# Substitutions in a minibinder against a GIY-YIG domain protein

A threonine on a strand of the target, a GIY-YIG domain-containing protein from Alphaproteobacteria, offered its backbone for pairing with a 74-residue minibinder. All structures and outcomes here were computed, with each substitution's effect judged from a predicted interface rather than measured.

Target sequence: MISHRDFLDPSHEAPARAGNTGSGGKKVAFFTYIVTNKPRGSLYCGQTDDINRRAWEHRNRVLKGYSHQYNCTALVWFETFESRENALARERQIKNWKRDWKIELIEAANPDWRDLADTLI

Starting binder: MEILSVAKESENRTRVRVRGTLKEIEEYLEENMPSVDTSVPEAQMRPDDIIEVFLHYDKNGKQISFTVQPKREQ

The predicted pose of the binder on its target:
């Protein structure tokens, strides 16, 4: 099945405390992502468990901080994990990388610097 | 499903680029990352559409993550 989850703005709770019912419908994913203001522009790396909502938040500039200050509104890369711990570790790793390594990571999967938020819906 | 390349990204991380139908890749992800939502985030895709993804494995061969390569725009 390949449907987009339209943004049901899920009140998706922190999965570590919520019981997993195991009925086959309640799965989660964790994402490490990069947003930018232009190809090879300012880069911001973050982590989320709701990539659709986070992409919308960056596009609409509702978050404070570096991405707002530098207008990083386009989602240009993300990696999907089964483990929040692994997604957080990846975020810390990428944040410590030099700029050229971040650009290389993005261009390996997204050479056109396409705004991936347009593909989520 | 076809392997296009294999590279060591770091000491503890191997990256494999694969090509296959969306159905094949979702089935693979369901088997190898069973707790993750396997929906590929691309609107209006069909099971027979061909996609490319990067699969990432730790040093023990366990799949730990994936990245979908977006389609090229003309």
């Amino acid at each position: 099945m390949i449907s987009h989850r339209d943004f049901l703005d899920p009140s998706h709770e922190a999965p570590a405390r919520a019981g997993n019912t195991g009925s086959g419908g309640k799965k989660v994913a964790f994402f490490t992502y990069i947003v930018t203001n232009k190809p090879r522009g300012s880069l911001y790396c973050g982590q989320t468990d709701d990539i659709n909502r986070r992409a919308w938040e960056h596009r609409n500039r509702v978050l404070k901080g570096y991405s707002h200050q530098y207008n990083c509104t386009a989602l240009v890369w993300f990696e999907t994990f089964e483990s929040r711990e692994n997604a957080l570790a990846r975020e810390r790793q990428i944040k410590n990388w030099k700029r050229d390594w971040k650009i290389e990571l993005i261009e390996a999967a997204n050479p056109d610097w396409r705004d991936l938020a347009d593909t989520l819906i | 499903m076809e392997i296009l390349s294999v590279a060591k990204e770091s000491e503890n991380r191997t990256r494999v680029r694969v090509r296959g139908t969306l159905k094949e890749i979702e089935e693979y992800l369901e088997e190898n990352m069973p707790s993750v939502d396997t929906s590929v985030p691309e609107a209006q895709m069909r099971p027979d559409d061909i996609i490319e993804v990067f699969l990432h494995y730790d040093k023990n061969g366990k799949q730990i993550s994936f990245t979908v390569q977006p389609k090229r725009e003309q």

The binder's fourth strand lay along that target strand, with its Phe66 paired to the threonine, Thr80. Its first two strands reached target Glu79 and Arg90, a central loop touched Lys27 and Glu82, and its tail followed the target from Ala109 to Leu116. All substitutions were in the binder.

## Round 1

The pair p.Glu26Pro/p.Lys71Leu was predicted to impair binding. In the tail, Leu71 lost the backbone hydrogen bond that Lys71 had made to target Arg114, and the binder shifted. Position 26 had no lasting contact either way, but proline may have disturbed its helix, so neither substitution could be blamed alone.

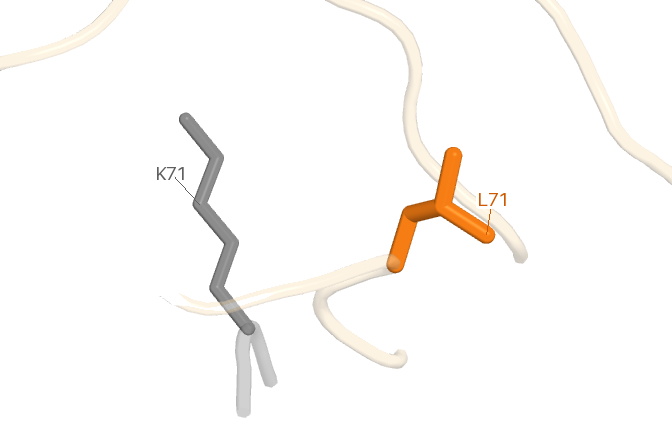
The p.Lys71Leu site, old binder overlaid on the new pose, with the old side chain gray and the new orange; target residues, elsewhere blue, are too distant to appear. Only one of the repeated predictions is pictured each time, with dashes for its possible hydrogen bonds; the text follows the consensus of the predictions, so the two can differ.

## Round 2

With p.Lys62Asn/p.Phe66Thr, the design greatly underperformed in silico. Lys62 had formed a salt bridge with target Glu82, and Phe66 had rested against Thr80. A charge and an aromatic ring went together, and the variant could not be placed reliably on the target.

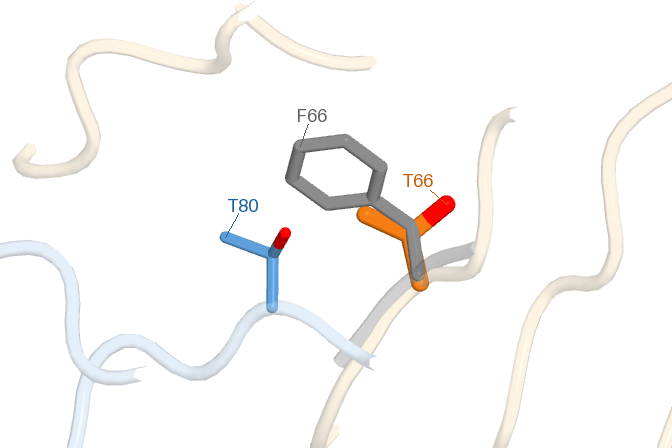
The p.Phe66Thr substitution beside target Thr80.

## Round 3

On its own, p.Glu9Asn was predicted to diminish binding sharply. Glu9, on the first strand, had paired with target Arg90, whereas the shorter, neutral asparagine found no stable partner. The binder shifted and its Arg13 lost contact with target Glu79 and Arg90, suggesting that the salt bridge had helped position this edge.

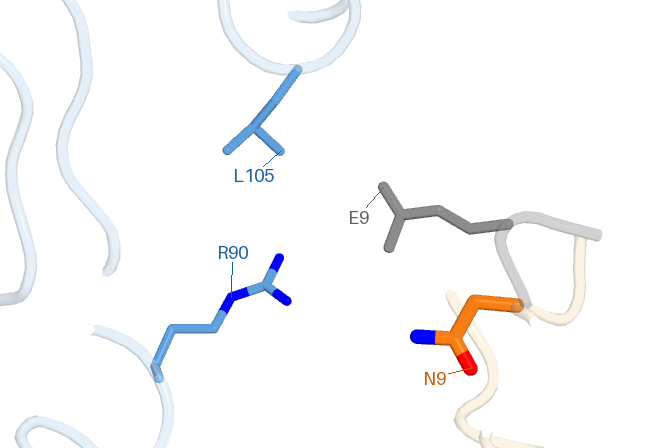
The p.Glu9Asn substitution with target Arg90 and Leu105.

## Round 4

Predicted binding was essentially unchanged by p.Met45Ile/p.Glu73Ile, so the starting design was retained. Ile73 traded a salt bridge with target Arg114 for a backbone hydrogen bond to Asp112 and packed against both residues, perhaps an even exchange. Loop position 45 had no consistent contact before or after.

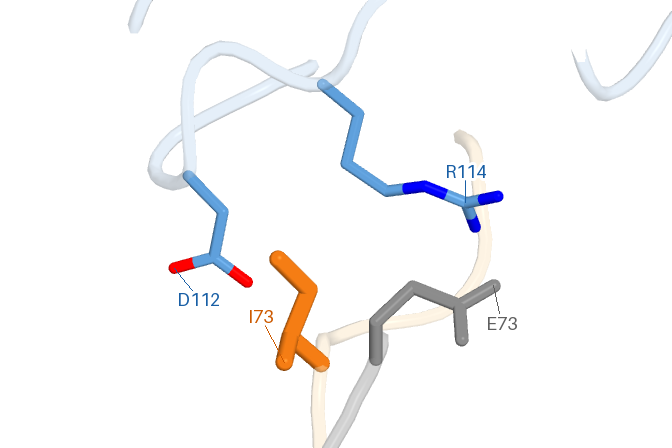
The p.Glu73Ile substitution near target Asp112 and Arg114.

## Round 5

The substitution p.Gln69Ile was predicted to boost binding greatly and was carried forward. Both side chains touched target Ala109 from just beyond the fourth strand, but nonpolar isoleucine probably suited the alanine methyl group better than an amide-bearing chain did. The central loop also rearranged its contacts: Asp37 settled against target Lys27 and Val28, and Val40 against Phe31, while contacts with Thr119 and Leu120 lapsed.

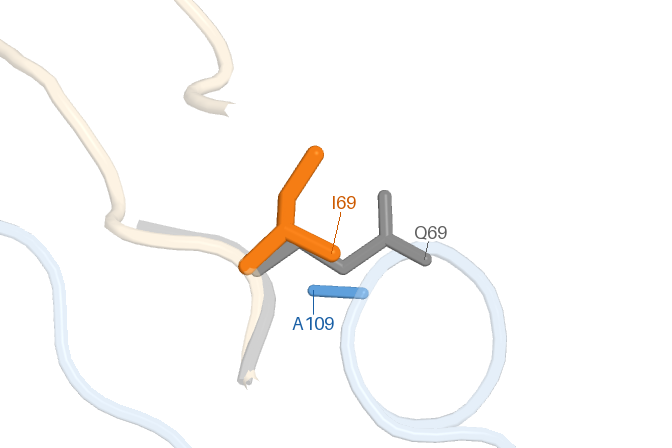
The p.Gln69Ile substitution against target Ala109.

## Round 6

Against the best design so far, p.Glu30Arg/p.Arg72Tyr underperformed badly in silico. Charge reversal at helix position 30 removed a salt bridge to target Lys27. In the tail, Tyr72 still touched target Pro111 but could not replace arginine's salt bridge to Asp112. The pose moved, and either loss may have contributed.

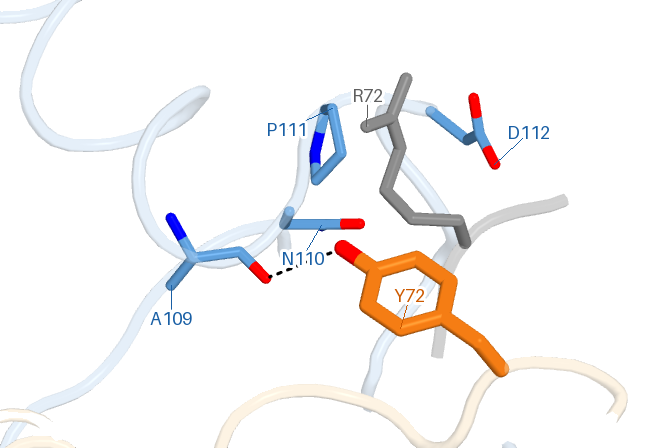
The p.Arg72Tyr substitution with target Ala109 through Asp112, old binder overlaid on the new pose.

## Round 7

Together, p.Phe66Asn/p.Thr67Tyr were predicted to impair binding severely. These fourth-strand positions had hydrogen-bonded to the backbone of target Thr80 and Phe78, respectively. No dependable pose emerged, so disruption of the strand pairing remained only a plausible explanation.

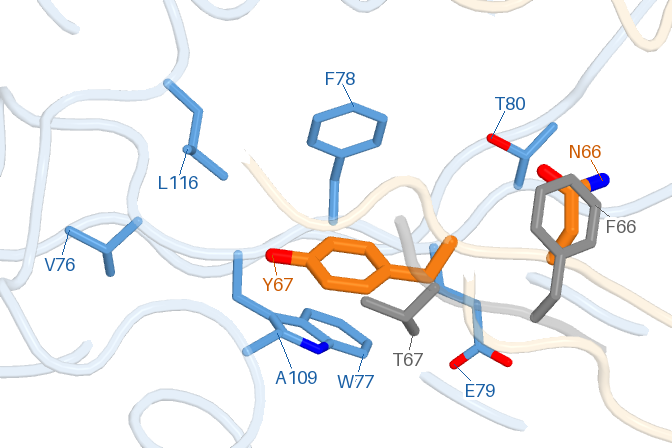
The p.Phe66Asn/p.Thr67Tyr pair with target Val76 through Thr80, Ala109 and Leu116.

## Round 8

Alone, p.Phe66Met was predicted to diminish binding. Methionine preserved both the backbone hydrogen bond and the packing with target Thr80, although the central loop lost contacts with Val28 and Phe31. The rigid ring may have supported the interface better, but the local contacts did not show why.

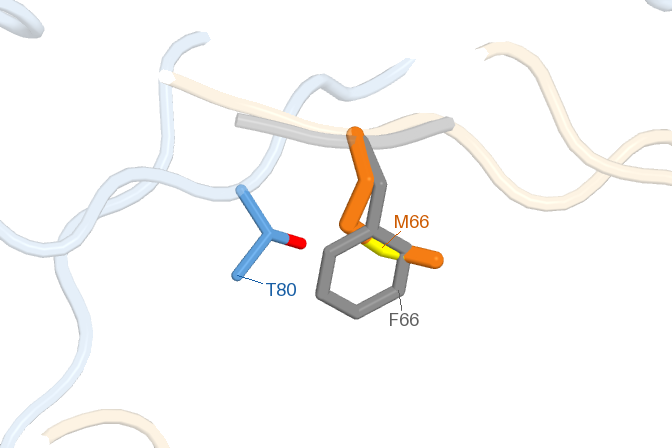
The p.Phe66Met substitution at target Thr80, old binder overlaid on the new pose.

## Round 9

A large loss of binding was predicted for p.Ile64Ala/p.Arg72Gln. Ile64, on the fourth strand, had only grazed target Thr80, Phe81 and Glu82, so it may have served the binder's own fold. Gln72 lacked the charge that had paired with target Asp112. The variant's placement was too uncertain to reveal new contacts.

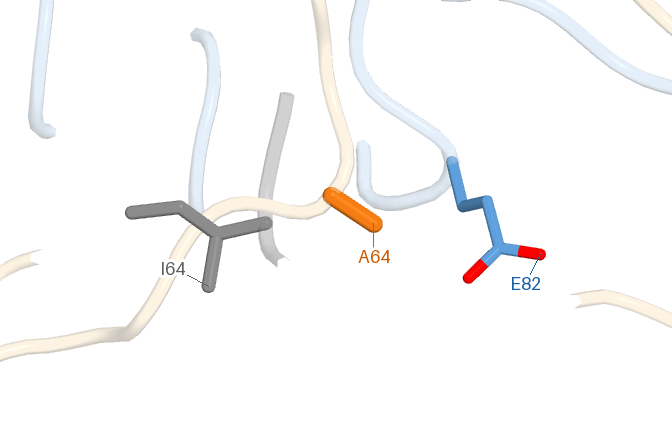
The p.Ile64Ala substitution near target Glu82, variant overlaid on the earlier pose.

## Round 10

The p.Val36Leu variant roughly matched the best design so far in silico and was not kept. This loop position exchanged its contacts with target Glu82 for packing against Ala29. Binder Glu30 and Val40 parted from target Lys27 and Phe31, suggesting that neither contact was indispensable.

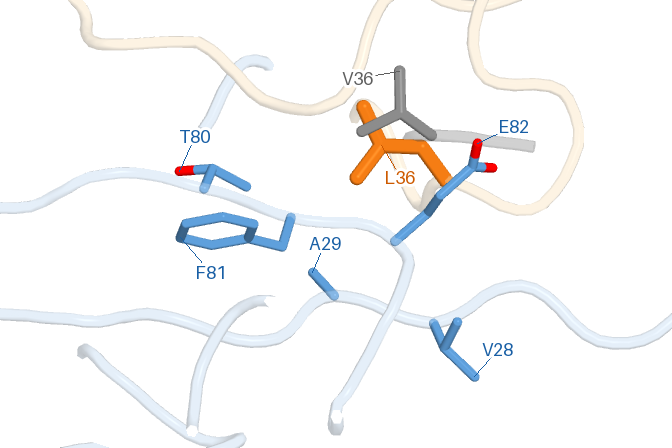
The p.Val36Leu substitution among target Val28, Ala29 and Thr80 through Glu82.

## Round 11

The pair p.Lys71Pro/p.Glu73Leu was predicted to improve binding, and both were carried forward. Pro71 kept the backbone hydrogen bond to target Arg114 that Leu71 had lost, and its ring may have stiffened the tail. Leu73 retained a backbone hydrogen bond to Asp112 and added packing against Asp112 and Arg114. Neither substitution was tested alone.

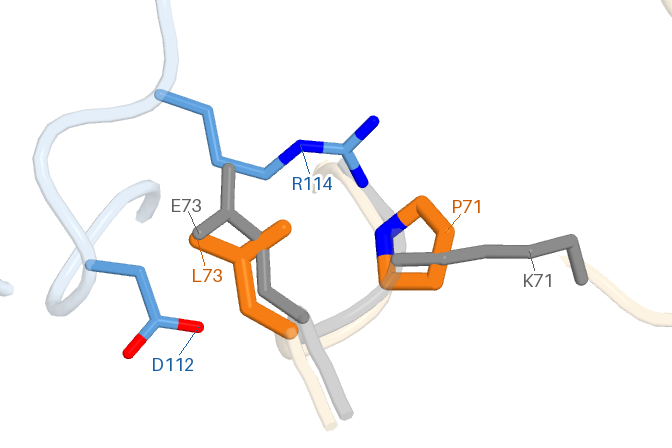
The p.Lys71Pro/p.Glu73Leu pair with target Asp112 and Arg114.

## Round 12

Introducing p.Phe54Leu/p.Leu73Val was predicted to diminish binding greatly. Phe54, on the third strand, had covered target Ala108 and Ala109, whereas leucine scarcely reached Ala109. Val73 kept its backbone hydrogen bond but no longer packed against target Asp112. Both smaller side chains probably buried less surface.

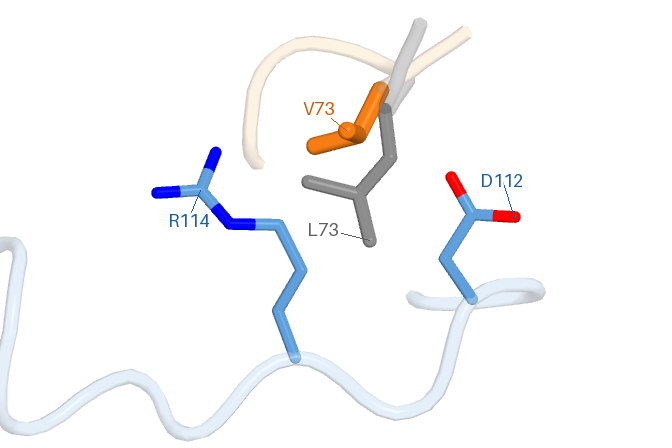
The p.Leu73Val substitution beside target Asp112 and Arg114.

## Round 13

The p.Arg13Met/p.Val40Ile variant underperformed in silico. On the second strand, Met13 stayed against target Arg90 but gave up arginine's salt bridge to Glu79. In the central loop, Ile40 lost valine's contact with target Phe31 and merely brushed Ile121. Binder Gln44 also let go of target Asp118 and Thr119, leaving no single clear cause.

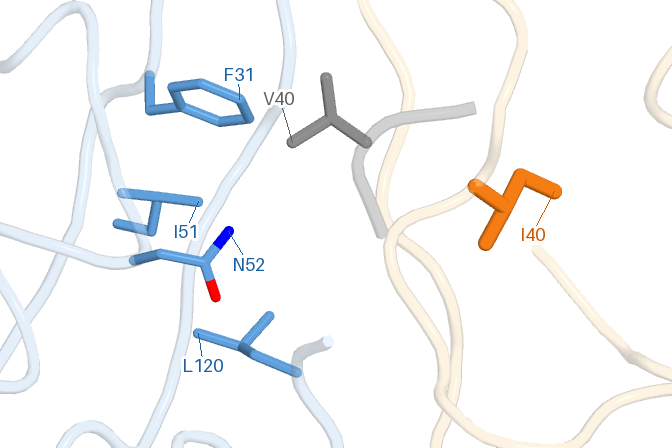
The p.Val40Ile substitution with target Phe31, Ile51, Asn52 and Leu120.

## Round 14

Binding was predicted to be greatly impaired by p.Phe54Met/p.Ser65Gln. The ring over target Ala108 and Ala109 was removed, along with the small serine that had hydrogen-bonded to Glu79 and fitted against Phe81. Glutamine may have crowded the paired strands, but there was no trustworthy pose to confirm this.

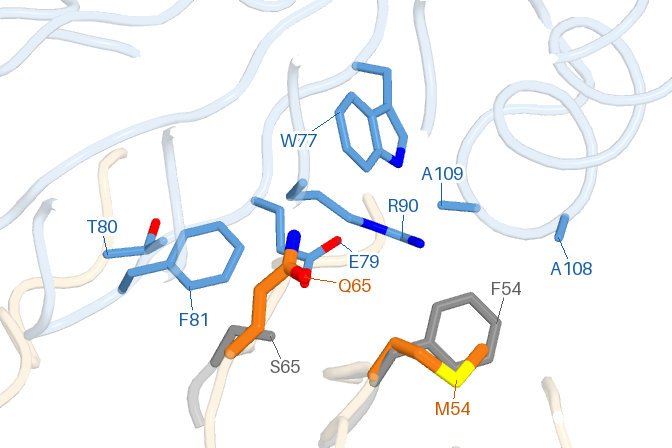
The p.Phe54Met/p.Ser65Gln pair near target Glu79, Phe81, Ala108 and Ala109, variant overlaid on the earlier pose.

## Round 15

The substitution p.Ala7Lys left predicted binding about level and was not kept. From the first strand, lysine reached target Glu104, whereas alanine had lacked a regular partner. This new salt bridge may have offset the simultaneous loss of the one between binder Glu9 and target Arg90.

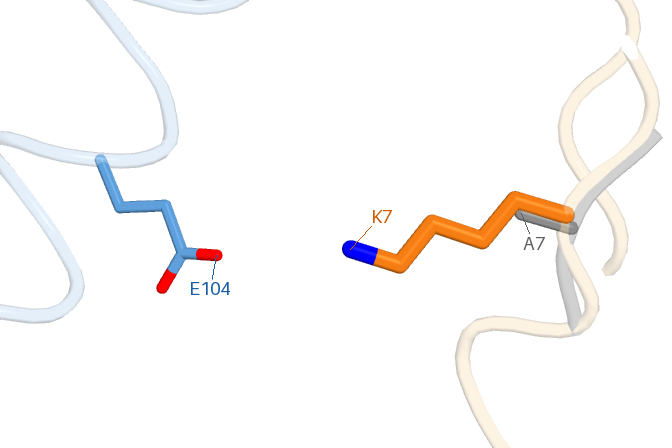
The p.Ala7Lys substitution with target Glu104.

## Round 16

With p.Arg13His, performance in silico hardly changed, and arginine was retained. Histidine only skimmed target Glu79 and Arg90. Losing the salt bridge to Glu79 may have been balanced by relief from repulsion with Arg90, or by a new hydrogen bond from binder Arg17 to the backbone of target Ala108.

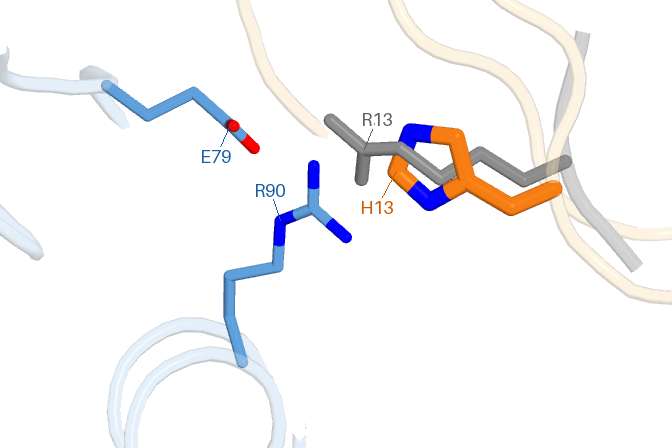
The p.Arg13His substitution near target Glu79 and Arg90.

## The final design and the target's preferences

The best design overall carried p.Gln69Ile/p.Lys71Pro/p.Glu73Leu and far outperformed the starting binder in silico.

Final binder: MEILSVAKESENRTRVRVRGTLKEIEEYLEENMPSVDTSVPEAQMRPDDIIEVFLHYDKNGKQISFTVIPPRLQ

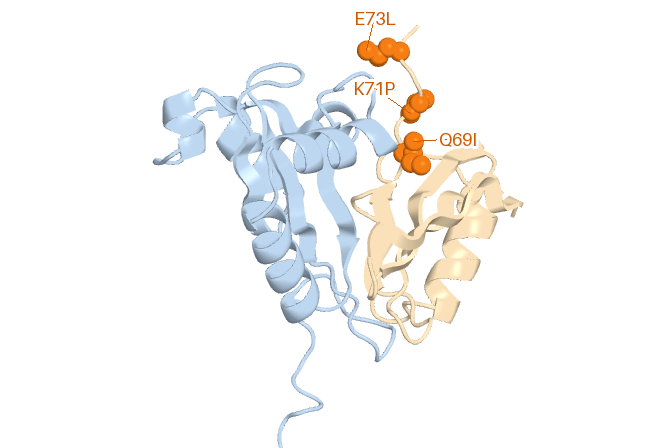
The final complex, target pale blue and binder pale orange, with side chains that differ from the start as orange spheres.

The predictions favored a binder strand paired along target Phe78 to Thr80, with phenylalanine at binder position 66 flanked by the small hydroxyl-bearing Ser65 and Thr67. Around target Ala109, they favored nonpolar bulk, most clearly Ile69 and probably Phe54. The preferred tail combined Pro71, a positive Arg72 facing target Asp112, and Leu73 against Asp112 and Arg114. An acidic residue at binder position 9 suited target Arg90, while positions 7, 13 and 36 each tolerated an alternative.

The predictions argued against asparagine at binder position 9 and against removing the ring at 66. They also disfavored variants that lost the ring at 54, shortened Ile64, enlarged positions 65 or 67, or neutralized Arg72, although those warnings rested on paired substitutions.